# Recognition of an Acidaminococcus nitroreductase by a minibinder

The target, a nitroreductase from Acidaminococcus: MELFDLLAARRSVRQYTEQPVSRQDLEKIVKAGLMAPSSKNLHSTEFLVVEDRGILKAMAHCKPRFGQMLEQAPAAIVVMGKLESHAWVEDSSVAMMAMMLQAAELGLGSCWVQVRHMTAGEKGADGQCLTSHQYLARLLDLPEGVEVEAILALGHEVKKQRPRTLEEARPERVHWGRV

The starting binder, of 67 residues: SKNLTEDERMDRVAELAMDGELIQSFEDFAKKNKGLVVDLDNLDDISSEMAEEMIDFAEEFFRRKNQ

Computed backbone of the complex, before any changes:
Amino acid sequence: MELFDLLAARRSVRQYTEQPVSRQDLEKIVKAGLMAPSSKNLHSTEFLVVEDRGILKAMAHCKPRFGQMLEQAPAAIVVMGKLESHAWVEDSSVAMMAMMLQAAELGLGSCWVQVRHMTAGEKGADGQCLTSHQYLARLLDLPEGVEVEAILALGHEVKKQRPRTLEEARPERVHWGRV
Amino acid sequence: SKNLTEDERMDRVAELAMDGELIQSFEDFAKKNKGLVVDLDNLDDISSEMAEEMIDFAEEFFRRKNQ
Repeated sequence: MELFDLLAARRSVRQYTEQPVSRQDLEKIVKAGLMAPSSKNLHSTEFLVVEDRGILKAMAHCKPRFGQMLEQAPAAIVVMGKLESHAWVEDSSVAMMAMMLQAAELGLGSCWVQVRHMTAGEKGADGQCLTSHQYLARLLDLPEGVEVEAILALGHEVKKQRPRTLEEARPERVHWGRV
Repeated sequence: SKNLTEDERMDRVAELAMDGELIQSFEDFAKKNKGLVVDLDNLDDISSEMAEEMIDFAEEFFRRKNQ
């Protein structure tokens, strides 16, 4: 499959079968994330692979909406960056995309679940809503000095979606020589 | 159903977005019937207007399936 066909075929998948993601496939996916370029050789991106369905269901509550697929997901990868790197968002985002493409190449569905800049519905001791990161840090016992960019939900698609067309990507946003 | 609060509207969108067939059907409908090219791959910042359009589409989509 050519790279463009893979890019067109990758859709956000939010319903998964009960079939688990094999450990072999999870290893391939996280290796793709590790191979993503990183700024200044800092290796600031960290990955937590989650297979426990109870933990996945709890992760779905990191925000009030748009994380519900985690309740059905057989696996997810929590993608974090070390805050000491000023490029941690860029590096983690590139790693996310590399893993999404690897998942698609393996015939798996995935969904980017945004965490950075989101809030949970749960309030903290000060009456303010927890950030989605704070919620996950408590749930997953994350160390100080890292922040979650996003969660990659992974599974076998219940029903194959059609590939996206280039028109759906709004190609008028490409400018040649001037804006 | 038509007078949802913003929170209720976003809750409904989140529920509907679980259905990939509905998503792609709405993308096709919006293009064909409204001249609007949409990409619902990322929904965290969906506008209230788009959310309403998706909900209205979904009501008709499911009504037709029940006939």

The site consists largely of basic loops. The binder's first helix lies against target Arg65 and Phe66, its second faces Arg11 and the stretch from Lys159 to Arg162, and the loop that follows reaches Arg10, Arg164 and the acidic pair Glu167 and Glu168. Every structure and effect on binding described here comes from computation, not experiment. Each variant is made from, and compared with, the best design so far, called the incumbent.

## 1. Ala14→Pro/Glu21→Asp/Asp39→Leu

Binder Ala14, in the first helix, packs against target Arg65 and Phe66, while Glu21 and Asp39 form salt bridges with target Lys159 and Arg164. Together, the mutations are predicted to weaken binding greatly, and no reliable pose emerges. Proline may disrupt the helix and leucine cannot pair with arginine, but their effects cannot be separated.

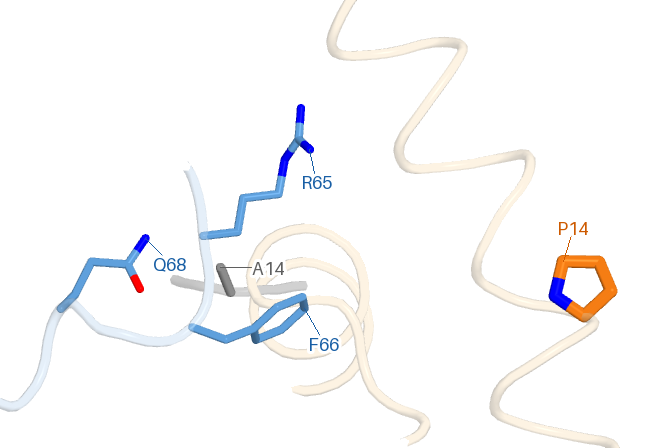
Ala14→Pro, overlaid on the earlier pose near target Arg65, Phe66 and Gln68, with the old side chain gray, the new one orange and target residues blue. Each close-up shows one of several predicted models, with close polar atoms joined by dashes; the text follows the consensus of the predictions, so the two can differ.

## 2. Asp11→Gln/Ala14→Tyr/Gln24→Asp

Binder Asp11 pairs with target Arg65, close to Ala14. Gln24, in the second helix, rests on target Arg162 and hydrogen-bonds to its backbone. This variant is expected to associate less readily than the incumbent, and its placement is uncertain. Lost charge at position 11 or crowding at 14 could be responsible.

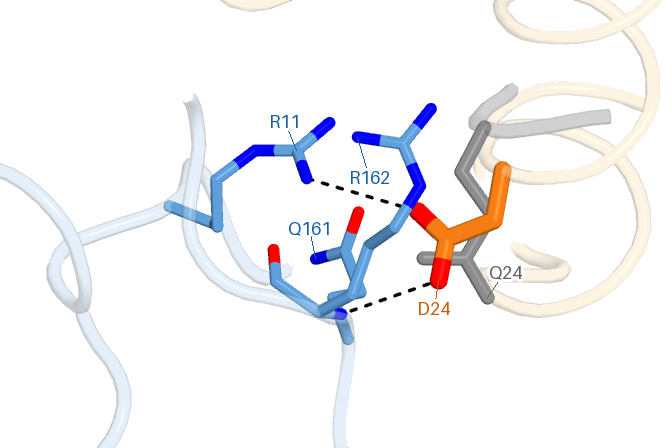
Gln24→Asp with target Arg11, Gln161 and Arg162.

## 3. Ala17→Val

Binder Ala17, in the first helix, only grazes target Arg14. With valine, the modelled hold on the target is essentially unchanged. Val17 reaches target Phe66, and binder Asp44 now meets target Gln114, but these contacts bring no evident benefit. Alanine stays.

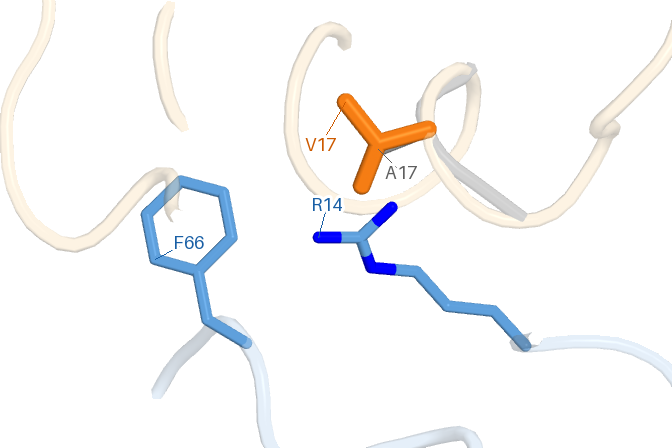
Ala17→Val with target Arg14 and Phe66.

## 4. Gln24→Glu

This mutation puts a charge on the binder side chain lying against target Arg162, with little change in shape. It makes no appreciable difference to predicted complex formation. Glu24 keeps the packing and backbone hydrogen bond but forms no salt bridge, suggesting that a charge merely near arginines is not enough.

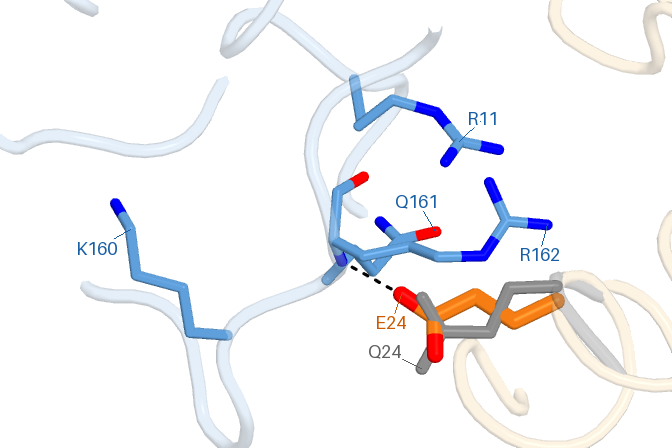
Gln24→Glu with target Arg11, Lys160, Gln161 and Arg162.

## 5. Gly20→Asn

Binder Gly20, in the second helix, makes marginal contact with target Gln161. With asparagine introduced, computed affinity holds roughly steady. Asn20 packs against Gln161, but binder Gln24 no longer packs against target Arg162, so gain and loss may cancel. The starting design remains the incumbent.

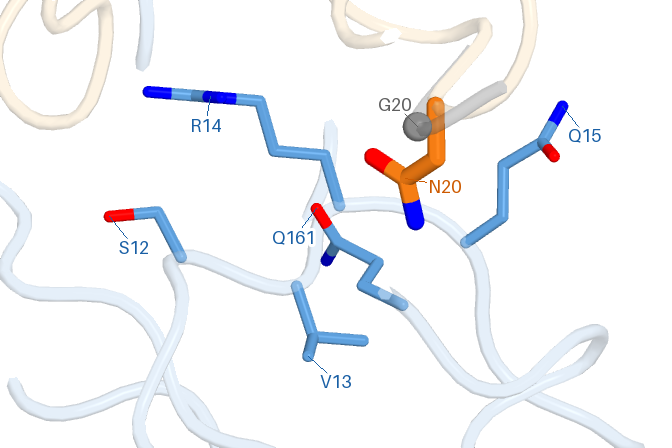
Gly20→Asn with target Ser12, Val13, Arg14, Gln15 and Gln161.

## 6. Gln24→Asp

The binder's glutamine against target Arg162 gives way to a shorter, acidic side chain, this time alone. The mutation is predicted to strengthen binding, and the variant becomes the incumbent.

Asp24 retains the Arg162 contacts, forms a salt bridge with target Arg11, and both packs against and hydrogen-bonds to target Gln161. Binder Glu27 and Asp41 also gain salt bridges to target Arg164. Since glutamate offered the same charge without benefit, the shorter reach probably places the carboxylate better. The setback in variant 2 now points toward its other mutations.

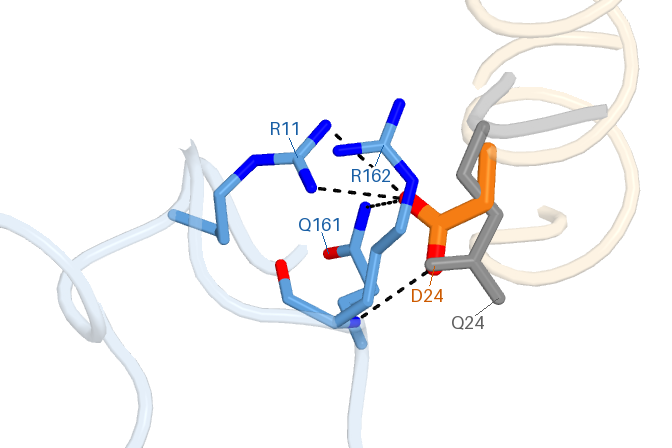
Gln24→Asp with target Arg11, Gln161 and Arg162.

## 7. Val37→Tyr

Val37, in the binder's loop, sits against target Glu168 and Arg170. The tyrosine variant is expected to associate more readily than the incumbent and replaces it. Tyr37 keeps both contacts and extends to target Glu167, packing against it and forming a hydrogen bond. A broad ring with a polar tip seems well suited to these long, charged side chains.

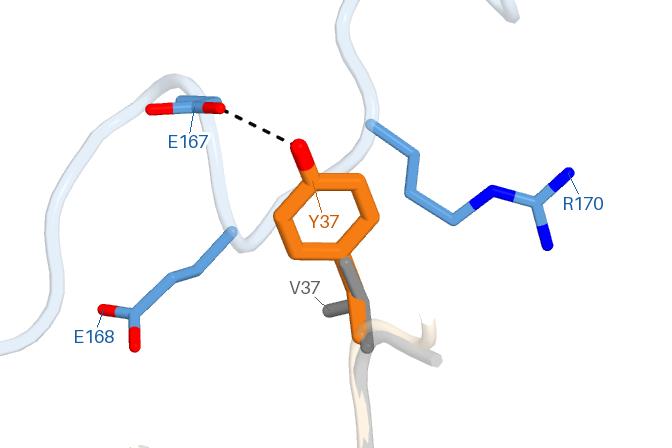
Val37→Tyr with target Glu167, Glu168 and Arg170.

## 8. Gly20→Pro/Asp28→Glu/Asn42→Phe

Binder Gly20 and Asn42 lie just within reach of target Gln161 and Arg14, respectively. Asp28 pairs with target Arg162 but sits near the like charge of Glu168. With these mutations, the modelled hold tightens, and all three are carried forward.

Pro20 packs against target Gln15 and Gln161, near the start of the second helix, where proline is generally tolerated. Glu28 keeps the salt bridge, adds packing on Arg162 and escapes Glu168. Phe42 finds an aromatic partner in target Trp112. Elsewhere, binder Met18 gains a backbone hydrogen bond to target Gln15, while Asp41 loses one to target Arg14. Any of the mutations could contribute.

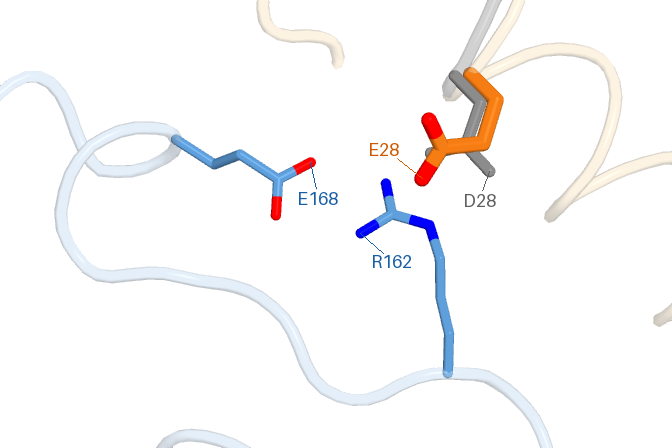
Asp28→Glu with target Arg162 and Glu168.

## 9. Ala17→Val/Met18→Leu/Asp39→Ser

Binder Ala17 now packs against target Arg14. Met18 touches target Arg14, Gln68 and Met69 and bonds through its backbone to Gln15, while Asp39 pairs with Arg164. The predicted consequence for complex formation is a loss.

Val17 adds contact with Phe66, but Leu18 keeps only Gln68 and Met69. Ser39 offers Arg164 a hydrogen bond in place of a salt bridge, and binder Asp41 loses its own bridge to that arginine. Valine was neutral earlier, making positions 18 and 39 the likelier causes.

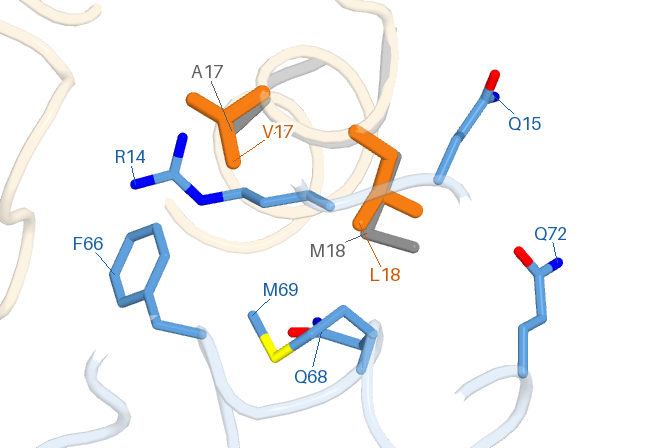
Met18→Leu and Ala17→Val with target Arg14, Gln15, Phe66, Gln68, Met69 and Gln72.

## 10. Asp7→Glu/Ile23→Val/Asp39→Ser

Binder Asp7 and Asp39 form salt bridges with target Arg65 and Arg164, and Ile23 brushes target Arg11 and Gln161. With these mutations introduced, computed affinity falls. Glu7 scarcely reaches Arg65, Val23 stays peripheral, and Ser39 again makes only a hydrogen bond. Binder Asp44 also loses its bridge to target Lys63. Weaker charge pairing is a plausible cause.

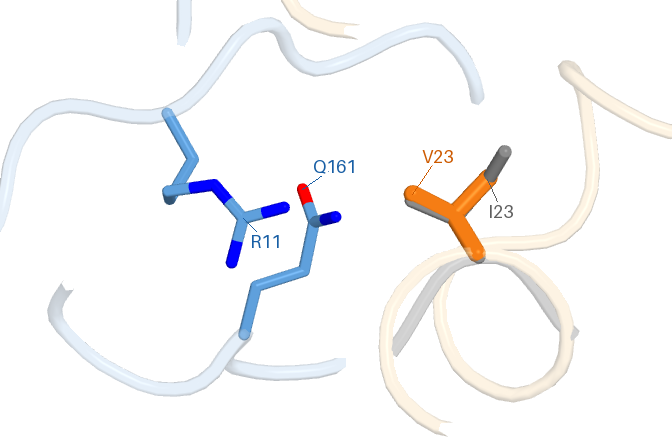
Ile23→Val with target Arg11 and Gln161.

## 11. Ala14→Ile/Ala17→Val/Glu28→Trp

Binder Ala14 lies against target Arg65 and Phe66, Ala17 lies against Arg14, and Glu28 pairs with Arg162. The combination is predicted to weaken binding severely, leaving no dependable pose. Branched side chains may crowd the first helix against the target, and tryptophan removes a complementary charge, but neither explanation is isolated.

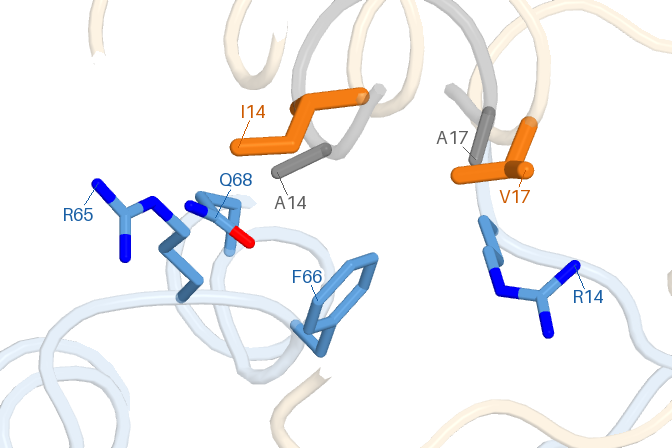
Ala14→Ile and Ala17→Val with target Arg14, Arg65, Phe66 and Gln68.

## 12. Met10→Phe/Ala14→Val/Leu43→Ile

Binder Met10 packs against target Arg65, Leu43 against Phe66, and Ala14 against both. This variant is expected to associate far less readily than the incumbent, and it cannot be placed with confidence. Every replacement of Ala14 so far has accompanied an uncertain pose. That suggests room for only a small side chain, although other mutations were always present.

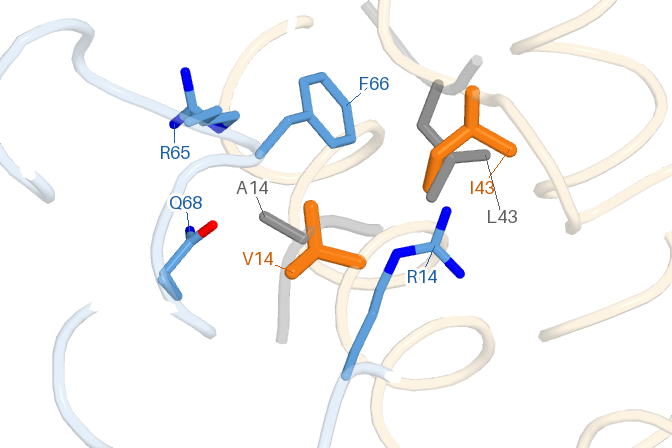
Ala14→Val and Leu43→Ile with target Arg14, Arg65, Phe66 and Gln68.

## 13. Asp7→Glu

The binder's aspartate paired with target Arg65 is lengthened, now on its own. The modelled hold is about the same, and the incumbent stays. Glu7 loses the salt bridge, which therefore appears dispensable, perhaps because binder Asp11 also pairs with Arg65.

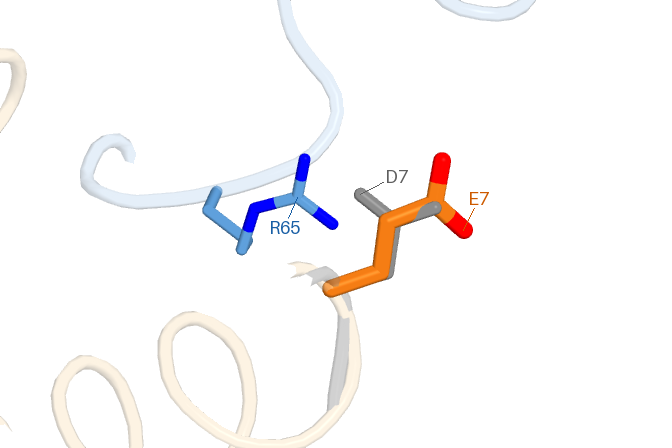
Asp7→Glu with target Arg65.

## 14. Ile23→Val

Binder Ile23, at the fringe of target Arg11 and Gln161, is shortened by one carbon. Predicted complex formation shows no real difference, and isoleucine stays. Val23 is equally peripheral, though binder Ala14 loses contact with target Arg65. With two mutations of variant 10 now neutral individually, Asp39→Ser is the leading suspect there, unless the combination itself matters.

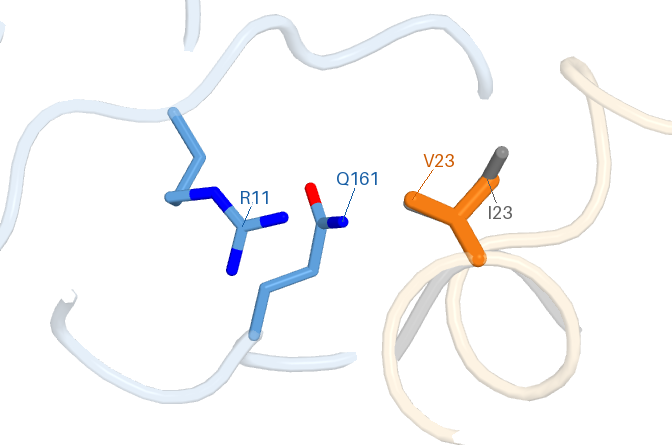
Ile23→Val with target Arg11 and Gln161.

## 15. Asp24→Tyr

Binder Asp24 pairs with target Arg11, packs against Gln161 and Arg162, and hydrogen-bonds to the Arg162 backbone. With tyrosine introduced, computed affinity drops. Tyr24 keeps only the packing on Arg162, and binder Glu27 loses its bridge to the same residue. A large neutral ring apparently cannot replace a compact carboxylate here.

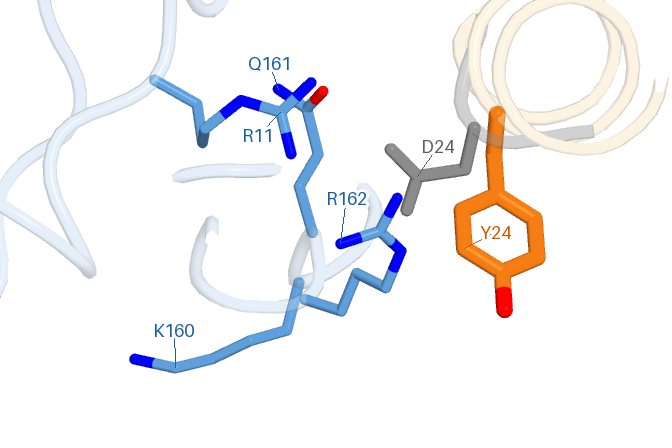
Asp24→Tyr with target Arg11, Lys160, Gln161 and Arg162.

## 16. Val13→Phe/Val38→Tyr/Leu43→Tyr

Binder Val13 and Leu43 both pack against target Phe66, while Val38 skims Arg164. The three aromatic replacements are predicted to weaken binding substantially.

Phe13 stays on Phe66, Tyr38 finds no stable partner, and Tyr43 leaves Phe66 for target Trp112 and Gln114. Binder Glu27 loses its bridge to target Arg164, and Leu40 its backbone hydrogen bond to target Arg14. The added bulk may displace the loop, though no single mutation can be blamed.

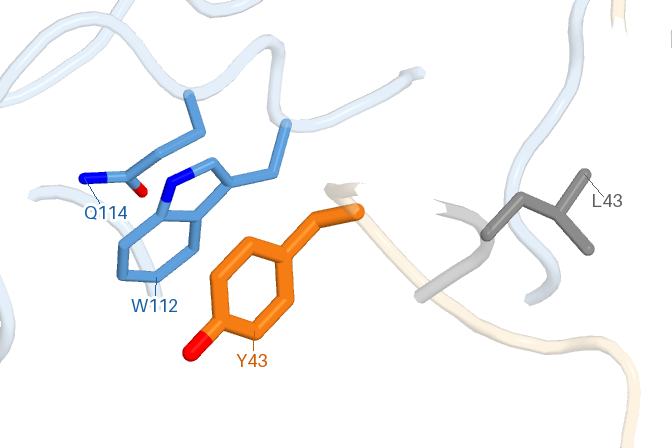
Leu43→Tyr, with the earlier binder overlaid on the new pose near target Trp112 and Gln114.

## 17. Asp11→Gly/Ala17→Val/Asp24→Glu

Binder Asp11 packs and pairs with target Arg65, Ala17 touches Arg14, and Asp24 engages Arg11, Gln161 and Arg162. This variant is expected to associate much less readily than the incumbent.

Gly11 all but loses Arg65 and may destabilize the helix, while Val17 stays on Arg14. Glu24 abandons the aspartate's contacts for a salt bridge with target Lys159. This fits the earlier preference for the shorter acid, although position 11 may share responsibility.

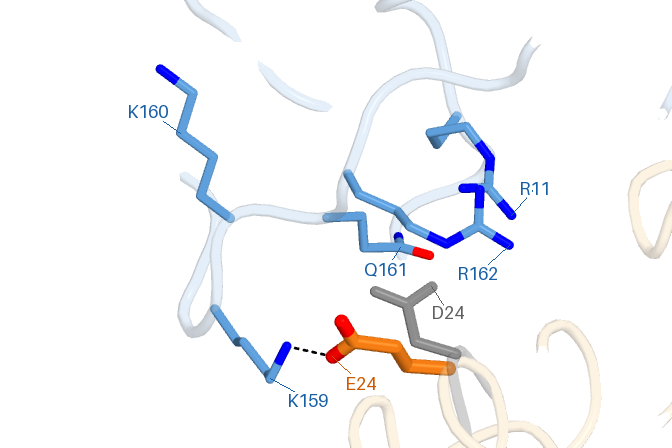
Asp24→Glu with target Arg11, Lys159, Lys160, Gln161 and Arg162.

## The resulting design

The best design is variant 8, carrying Gly20→Pro/Gln24→Asp/Asp28→Glu/Val37→Tyr/Asn42→Phe. It is predicted to bind far better than the starting design, with a confidently modelled interface.

Its sequence: SKNLTEDERMDRVAELAMDPELIDSFEEFAKKNKGLYVDLDFLDDISSEMAEEMIDFAEEFFRRKNQ

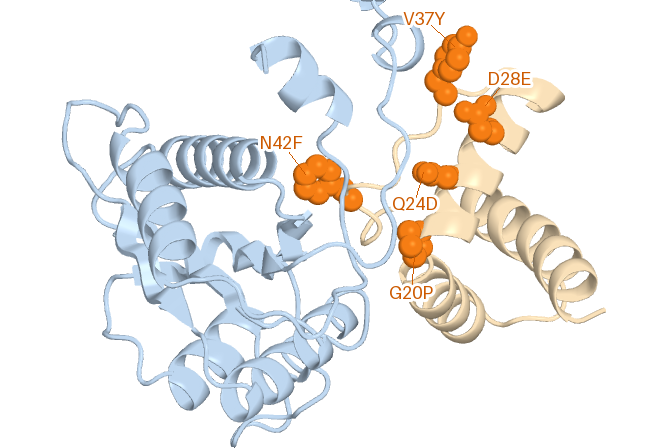
The final complex, with the target pale blue, the binder pale orange and side chains that differ from the start as orange spheres.

## What this target wants

The predictions favor acidic side chains placed accurately among the target's basic residues. The best-supported choice is aspartate at binder position 24, facing target Arg11, Gln161 and Arg162. Binder Glu27 and Glu28 also pair with target Arg162, Asp39 with Arg164, Asp41 with Arg10 and Arg164, Asp44 with Lys63, and Asp11 with Arg65.

Aromatic rings are favored selectively. Binder Tyr37 helps on its own and lies against target Glu168 and Arg170 in the final model. Phe42 on target Trp112 and Pro20 on target Gln15 and Gln161 are supported only as a group with Glu28. Around target Phe66, the models favor modest nonpolar residues at binder positions 13 and 43 and alanine at 14, with Met18 reaching across to target Arg14, Gln68 and Met69.

Conservative changes at binder positions 7, 17 and 23 appear tolerated but unrewarding. The predictions argue against a longer or bulkier residue at 24 and, on less direct evidence, against enlarging Ala14, removing the charge at 11 or 39, or placing aromatic rings at 13, 38 and 43 together.